User: The target is the glycine cleavage system protein H from Victivallis vadensis, possibly one domain of it. The binder is a 66-residue minibinder, and it is the first reference.
Target sequence: MKLYCKEHLWLERRGNDWLLGLTDYAIAMLGEIIWLEFSNSLDCEQGTAIVTLESSKIAWEIVSPVTAEVIEWNPRLQDDPGLLNRSPEQQGWFCRLRNVQPDPSVWMPCEAYLNYTEGL
Starting binder sequence: MRDRRREERRRRIEEFFDQERRQARQRYKEYKAQNPNLSPAEKSAAYRRAWARLYALNAEEERALQ

Folding the sequences together gives this model.
């Protein structure tokens, strides 16, 4: 099951855990990712920074859309920031989260998200 | 000379939009600092407005570089 929010992040279920990452739409806005750094915290609070990144165009801070326990930060992405450009919605995940309860008023399925971005 | 002039124009355009993006990011940071008690919905709306501004700037730059 994969869900999307208006902040252009996705959640994908992995058993009792969820992967969190950046949508194709968001990476198109950012451009080529040159550098990134994870907070590397053991948890995240909604609205706090989890990733700091720099693209060819801007430096930006990704904030967490949820409050959850962080089980793992993606070591492949840490070693290869360009993975975000090549595979943002598959291999380019940021972190694996536990204790996520996606609010259905915030999180939407893929078709609804595509409709939302078409209106932007 | 024509190539040098074209490269200079592109560089000036890129510098202009780099500055605009830095200013947009700074305004967003200042807004958060000036409004520390925002609800989650208000934080989300501010974040989305900042994204929308960055997208608009990137699109404007693309047009200007053509």
């Amino acid at each position: 099951m994969k869900l999307y929010c208006k902040e252009h992040l996705w959640l994908e279920r992995r058993g009792n855990d969820w992967l969190l990452g950046l949508t194709d739409y968001a990476i198109a806005m950012l451009g080529e990712i040159i550098w990134l750094e994870f907070s590397n915290s053991l948890d995240c609070e909604q609205g706090t920074a989890i990733v700091t990144l720099e693209s060819s165009k801007i430096a930006w801070e990704i904030v967490s859309p949820v409050t959850a326990e962080v089980i793992e930060w993606n070591p492949r992405l840490q070693d290869d920031p360009g993975l975000l450009n090549r595979s943002p919605e598959q291999q380019g995940w940021f972190c694996r989260l536990r204790n996520v309860q996606p609010d259905p008023s915030v999180w939407m399925p893929c078709e609804a998200y595509l409709n939302y971005t078409e209106g932007l | 000379m024509r190539d040098r002039r074209r490269e200079e124009r592109r560089r000036r355009i890129e510098e202009f939009f780099d500055q605009e993006r830095r200013q947009a990011r700074q305004r967003y940071k200042e807004y958060k600092a000036q409004n520390p008690n925002l609800s989650p919905a208000e934080k989300s709306a501010a974040y989305r407005r900042a994204w929308a501004r960055l997208y608009a700037l990137n699109a404007e730059e693309e047009r200007a570089l053509q």
The structures are computed models, and the binding outcomes are predictions too, with no measured affinities behind them. First mutation: Y47R, on the binder's second helix. True or false: this variant and the reference bind the target about equally?

Advisor: False; the Y47R variant is predicted to bind worse. In the reference, binder Tyr47 lies against target Glu7, Trp60 and Val63, a mix of one acidic and two hydrophobic residues. In the variant, the model cannot place Arg47 dependably, so no contact can be credited to it. A likely reason is that a charged, non-aromatic side chain is a poorer partner for Trp60 and Val63 than tyrosine's ring. The reference stays as it was.

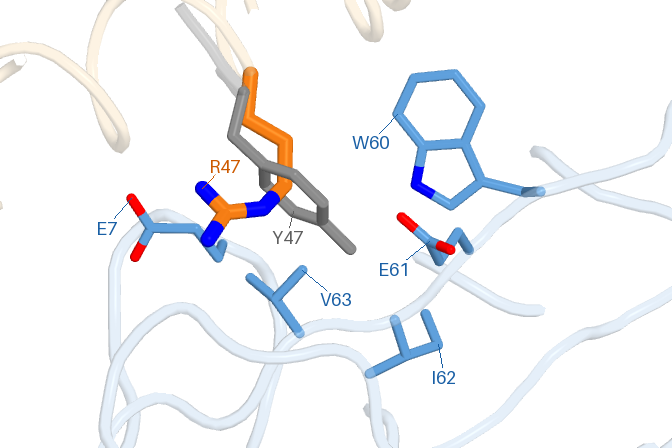
Y47R, with the old side chain in gray, the new one in orange and target residues Glu7, Trp60, Glu61, Ile62 and Val63 in blue. These views use one predicted model apiece and draw its polar contacts as dashes; a bond that most other predictions lack is treated as absent in the text.

User: Next is D18N, on the first helix. Does binding rise after this mutation?

Advisor: Yes, predicted binding rises. Binder Asp18 sits at the edge of the interface, only just within reach of target Lys57. Asn18 is equally marginal, touching Lys57 and Ser56 lightly. The contacts don't explain the gain: an acidic residue beside a lysine would ordinarily look favorable, yet the neutral one is preferred. D18N joins the reference.

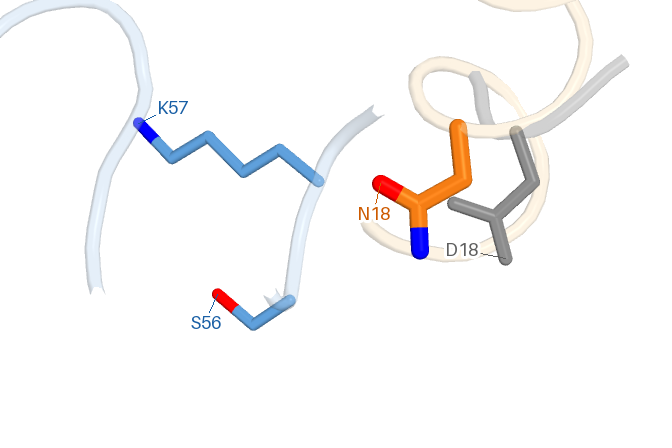
D18N beside target residues Ser56 and Lys57.

User: Now Y55K, on the second helix. Would you anticipate that this variant binds the target less well than the reference?

Advisor: No; better binding is predicted. Binder Tyr55 rests on target Tyr25, Met29 and Leu120. Lys55 keeps all three contacts, and its side chain adds a hydrogen bond to the backbone of Leu120, the last residue of the target chain. Nearby, binder Leu54 also comes to rest on Met29. The added polar contact may be what helps, since lysine's long chain can still cover the hydrophobic neighbors. Y55K is carried forward.

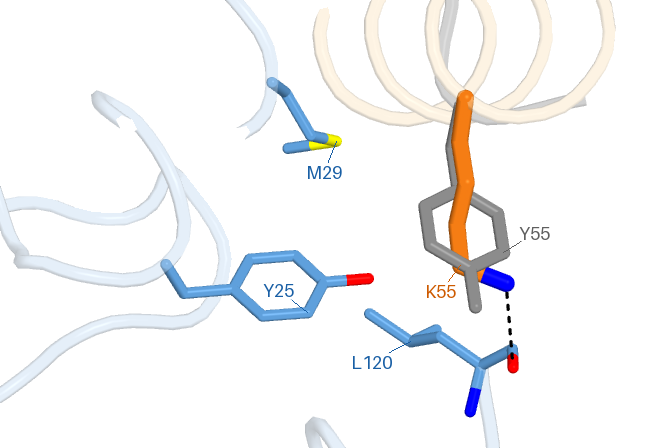
Y55K with target residues Tyr25, Met29 and Leu120.

User: Stay at that position and try K55H. True or false: the variant and the reference bind about equally?

Advisor: True; the two are predicted to bind about equally. Lys55 touches target Tyr25, Met29 and Leu120 and hydrogen-bonds to the Leu120 backbone. His55 gives up Leu120 altogether but still packs against Met29 and forms a hydrogen bond with Tyr25. One polar contact is plausibly traded for another, with little net change. The reference keeps Lys55.

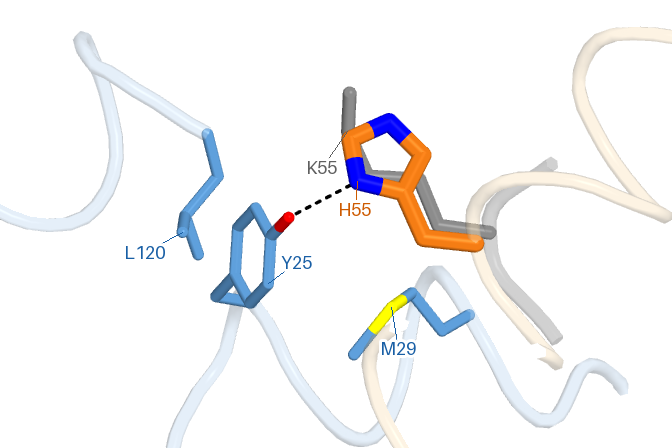
K55H with target residues Tyr25, Met29 and Leu120.

User: Take R48Y, also on the second helix. Does binding rise?

Advisor: No, it falls, and the predicted loss is large. Binder Arg48 lies along target Lys6 and forms a salt bridge with target Glu7. Tyr48 has no reliable placement in the model, so neither contact can be counted on. Tyrosine carries no positive charge to pair with Glu7, which is a reasonable explanation for the drop. Arg48 remains in the reference.

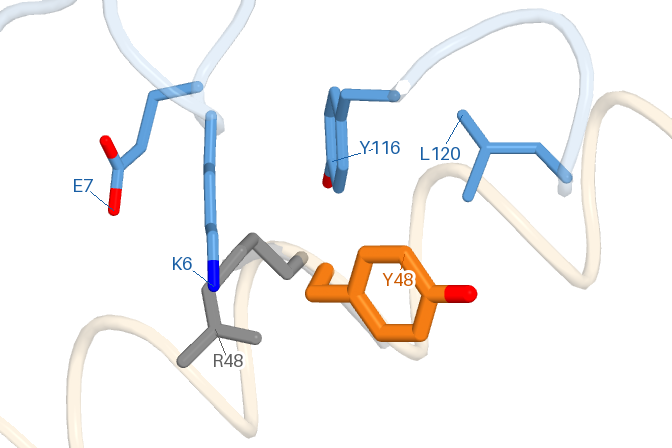
R48Y with target residues Lys6, Glu7, Tyr116 and Leu120.

User: And R48H at the same position? Would you anticipate weaker binding than the reference?

Advisor: Yes, far weaker binding is predicted. His48 makes only slight contact with target Lys6, Glu7 and Tyr116, and the salt bridge with Glu7 is gone. Other contacts go with it: binder Tyr47 loses a hydrogen bond to the backbone of target Glu61, Leu54 leaves Trp60, and Lys55 leaves Tyr25. Histidine is shorter than arginine and mostly uncharged at neutral pH, so it is probably a weak substitute here, as tyrosine was. The reference is unchanged.

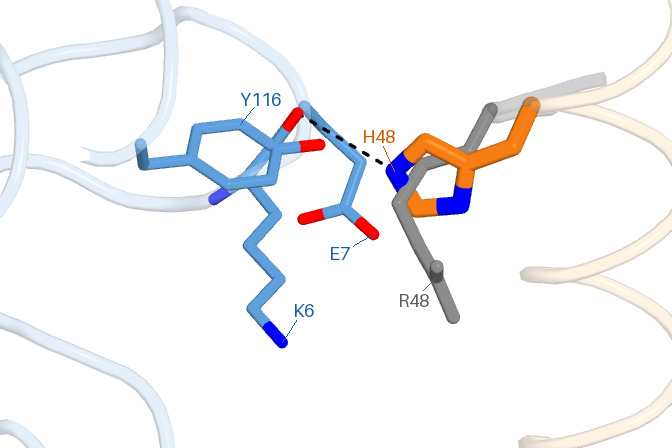
R48H with target residues Lys6, Glu7 and Tyr116.

User: Now two mutations at once: R21M on the first helix and W51F on the second. True or false: this variant binds about as well as the reference?

Advisor: False; the double variant is predicted to bind far worse. Binder Arg21 packs on target Lys57, and Met21 still does. Binder Trp51 is surrounded by target His8, Ala26, Met29, Leu30 and Trp60, and Phe51 touches the same five residues. Elsewhere, Tyr47 loses its hydrogen bond to the Glu61 backbone and Leu54 loses Met29, while Tyr28 gains Trp60 and Asn58 gains a hydrogen bond to Lys57. Phenylalanine's smaller ring may fill the site less fully, but the two mutations came together, so neither can be blamed on this evidence. Both are dropped.

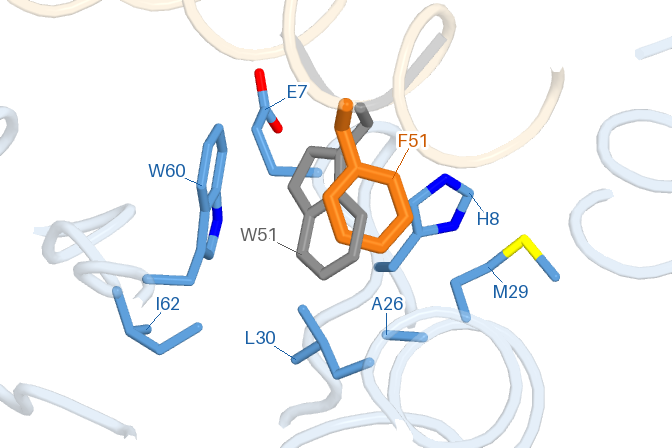
W51F, from the double variant, with target residues Glu7, His8, Ala26, Met29, Leu30, Trp60 and Ile62.

User: Then R21D alone. Does binding rise?

Advisor: No, it falls by a large margin in the predictions. Arg21 packs on target Lys57 in the reference, whereas Asp21 has no trustworthy position in the model. Charge alone would not forecast this, because an acid near Lys57 should be attractive. Aspartate is much shorter, though, and may not provide the cover that arginine's long chain does. Arg21 stays.

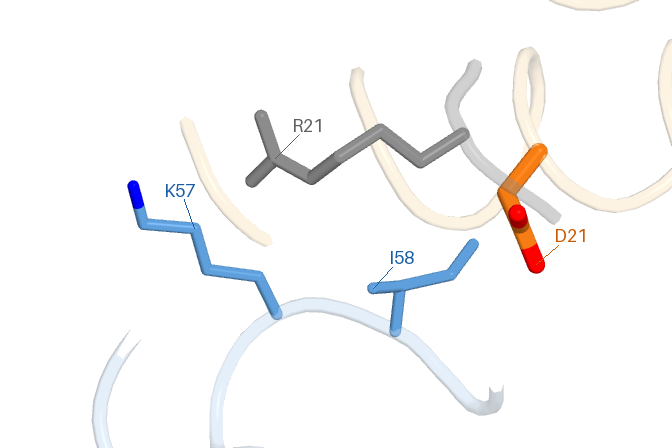
R21D, laid onto the earlier design's pose, with target residues Lys57 and Ile58.

User: Back to position 51, with W51S. Would this variant be expected to bind less well than the reference?

Advisor: Yes, and far less well, according to the predictions. Trp51 reaches target His8, Ala26, Met29, Leu30 and Trp60. Ser51 is not placed with any confidence, so none of those contacts is secured. Serine is small and polar, and it probably leaves a largely hydrophobic site unfilled. Trp51 is retained.

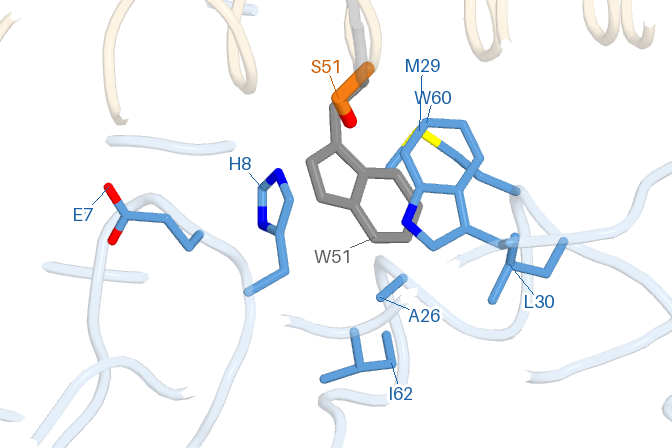
W51S, laid onto the earlier design's pose, with target residues Glu7, His8, Ala26, Met29, Leu30, Trp60 and Ile62.

User: What about L54Y, one helix position group further along? True or false: it matches the reference?

Advisor: False; the L54Y variant is predicted to bind far worse. Binder Leu54 packs on target Met29 and Trp60. Tyr54 keeps Met29, adds Leu30 and Ile58, and hydrogen-bonds to the backbones of Met29 and Leu30, but it loses Trp60. Tyr47 also loses its hydrogen bond to the Glu61 backbone, and Lys55 loses Tyr25. So more contacts at one position do not mean better predicted binding; the bulkier side chain may disturb its neighbors. Leu54 stays in the reference.

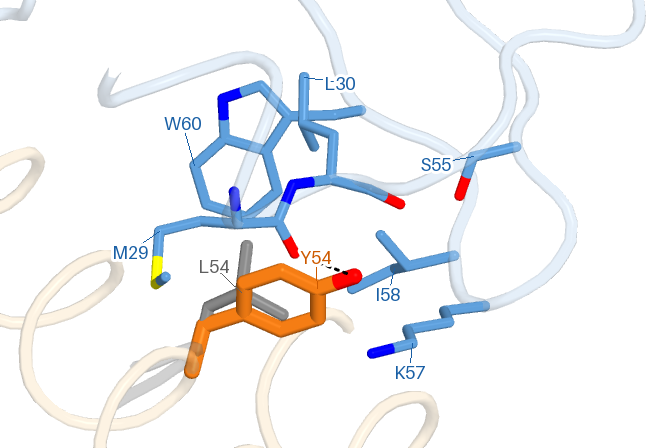
L54Y with target residues Met29, Leu30, Ser55, Lys57, Ile58 and Trp60.

User: Now W51L. Does binding rise?

Advisor: No, predicted binding falls, plainly but not as drastically as with W51S. Leu51 holds on to target Met29 and Trp60 but gives up His8, Ala26 and Leu30. Around it, Tyr47 loses its hydrogen bond to the Glu61 backbone, Leu54 loses Met29, and Lys55 swaps packing on Tyr25 for a hydrogen bond to it. Leucine is hydrophobic but smaller than tryptophan, so it likely fills only part of the site. The reference is kept.

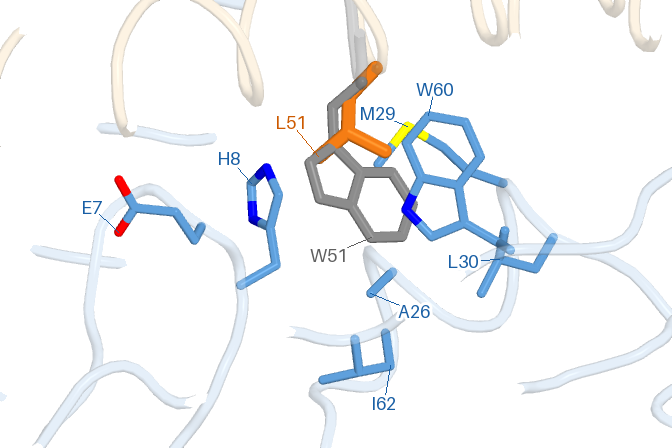
W51L with target residues Glu7, His8, Ala26, Met29, Leu30, Trp60 and Ile62.

User: Move to the first helix for R25Q. Would you anticipate weaker binding than the reference?

Advisor: No; better binding is predicted. Binder Arg25 packs on target Ile58 and Ala59 and hydrogen-bonds to the Ala59 backbone. Gln25 loses that hydrogen bond and the Ala59 contact, keeps Ile58 and picks up Trp60. The contacts alone do not settle why this is an improvement, though a neutral side chain may suit Ile58 and Trp60 better than a charged one. R25Q enters the reference.

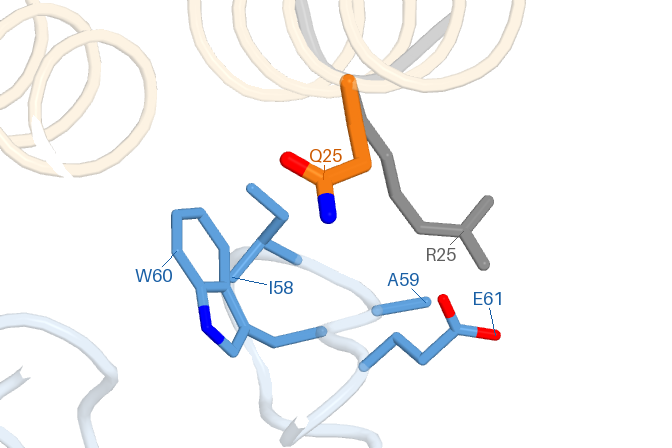
R25Q with target residues Ile58, Ala59, Trp60 and Glu61.

User: Next, A50L on the second helix. True or false: about equal to the reference?

Advisor: False; the A50L variant is predicted to bind far worse. Binder Ala50 packs on target Trp60, and so does Leu50. The losses lie elsewhere: Lys32 loses its salt bridge with target Glu61, Ser44 its hydrogen bond to Glu7, and Arg21 its contact with Ile58. New contacts appear too, including hydrogen bonds from Gln25 to the Ala59 backbone and from Tyr47 to the Glu7 backbone, but they do not compensate. Leucine's extra bulk probably pushes the helices out of their preferred fit. Ala50 remains.

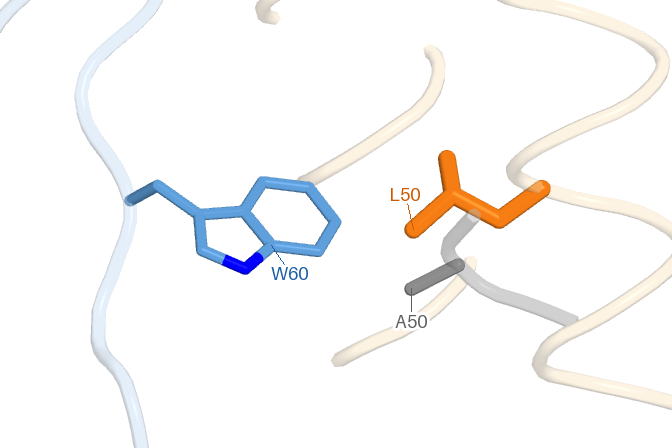
A50L with target residue Trp60.

User: Try W51Y. Does binding rise?

Advisor: No, it falls, again by a large predicted margin. Tyr51 still packs on target His8, Ala26 and Met29, and it gains a hydrogen bond to the Ala26 backbone, but it loses Leu30 and Trp60. Arg21 and Tyr47 also lose hydrogen bonds to the backbones of Lys57 and Glu61. Aromatic character alone seems insufficient here; tyrosine is smaller and more polar than tryptophan. The reference does not change.

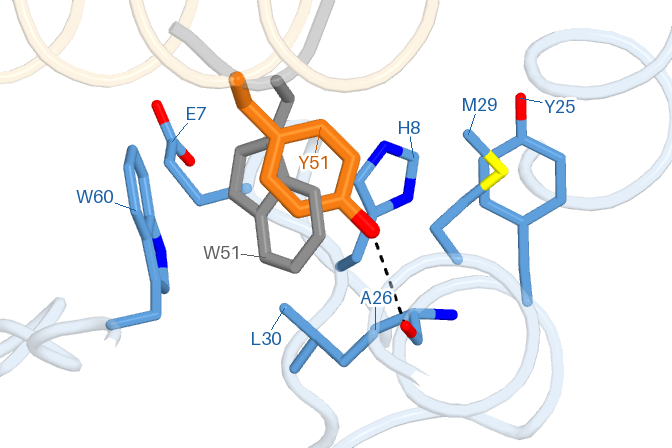
W51Y with target residues Glu7, His8, Tyr25, Ala26, Met29, Leu30 and Trp60.

User: Another pair: W51N and N58H, both on the second helix. Would this variant be expected to bind less well?

Advisor: Yes, far weaker binding is predicted. Trp51 has its five target neighbors, and binder Asn58 hydrogen-bonds to the backbone of target Met29. In the variant, neither Asn51 nor His58 has a dependable placement. Losing a large hydrophobic side chain at position 51 is a plausible cause, but the pair cannot be separated, so the share due to N58H is unknown. Both mutations are left out.

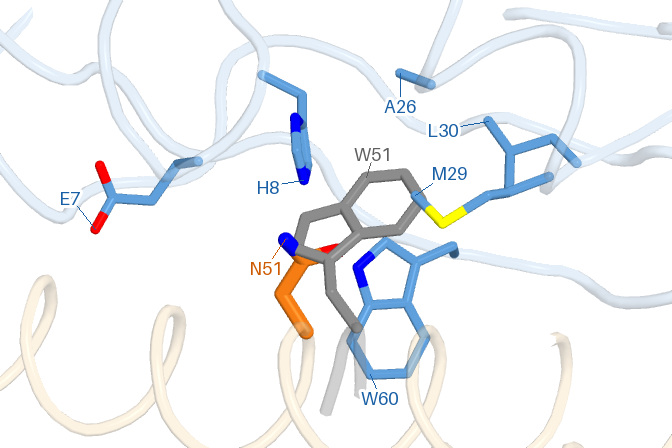
W51N, from the double variant, with target residues Glu7, His8, Ala26, Met29, Leu30 and Trp60.

User: One more pair: Q25Y on the first helix and S44L on the second. True or false: the variant and the reference bind about equally?

Advisor: False; the double variant is predicted to bind better. Gln25 touches target Ile58 and Trp60; the binder's new Tyr25 covers Ile58, Ala59, Trp60 and Glu61 and hydrogen-bonds to the Glu61 backbone. Ser44 has a hydrogen bond to target Glu7; Leu44 replaces it with packing on Glu7, Gln46, Gly47 and Pro65. Binder Tyr28 also gains packing and a hydrogen bond with Glu61, and Pro40 reaches Gln46. The larger side chains may simply cover more of the target, but the gain belongs to the pair, not to either mutation alone. Both are carried forward.

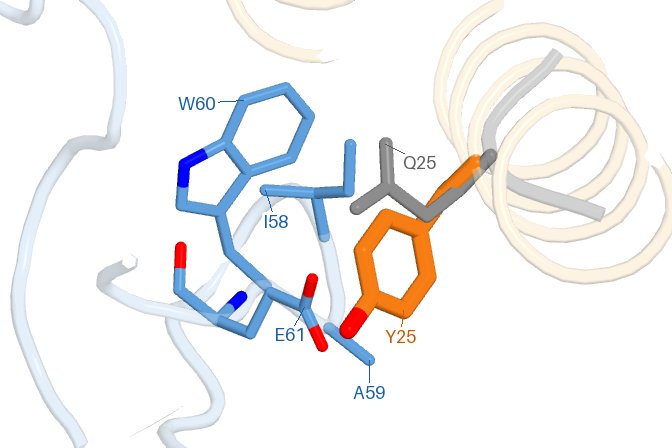
Q25Y, from the double variant, with target residues Ile58, Ala59, Trp60 and Glu61.

User: Which design is the best overall, and what does this target want from a binder?

Advisor: The best is the reference as it now stands, with D18N, Y55K, Q25Y (originally Arg25) and S44L. It is predicted to bind far better than the starting design.
Best binder sequence: MRDRRREERRRRIEEFFNQERRQAYQRYKEYKAQNPNLSPAEKLAAYRRAWARLKALNAEEERALQ

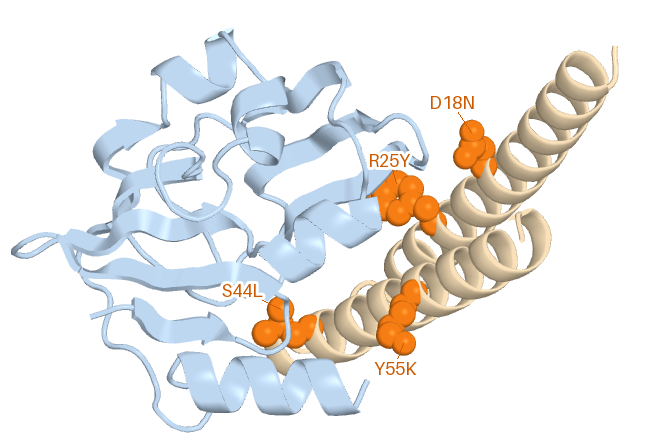
The whole complex, with the target in pale blue, the binder in pale orange and the side chains that differ from the start as orange spheres.

Advisor: The predictions favor a binder that surrounds target Trp60 and pairs with the charged residues around it. Position 51 wants tryptophan: serine, leucine and tyrosine each lose when tried alone, and the pairs containing phenylalanine or asparagine lose too. Position 54 favors leucine over tyrosine, and position 50 favors small alanine over leucine, so added bulk is risky at both. Position 47 favors tyrosine over arginine.

Position 48 wants arginine, whose salt bridge with target Glu7 neither tyrosine nor histidine replaces. Position 21 favors arginine over aspartate; methionine fails there only alongside W51F, so its own effect is open. Position 55 accepts lysine or histidine about equally, with lysine predicted better than tyrosine.

At the first helix's position 25, glutamine is favored over arginine, and tyrosine looks better still, though it arrived with Leu44, so the credit is shared. Asn18 is favored over aspartate for reasons the contacts leave unclear. Asn58 is best kept for its hydrogen bond to the Met29 backbone, but its replacement was never tested alone. Above all, avoid judging a mutation by its own contacts: L54Y and A50L keep or add some, yet both are predicted to weaken binding greatly.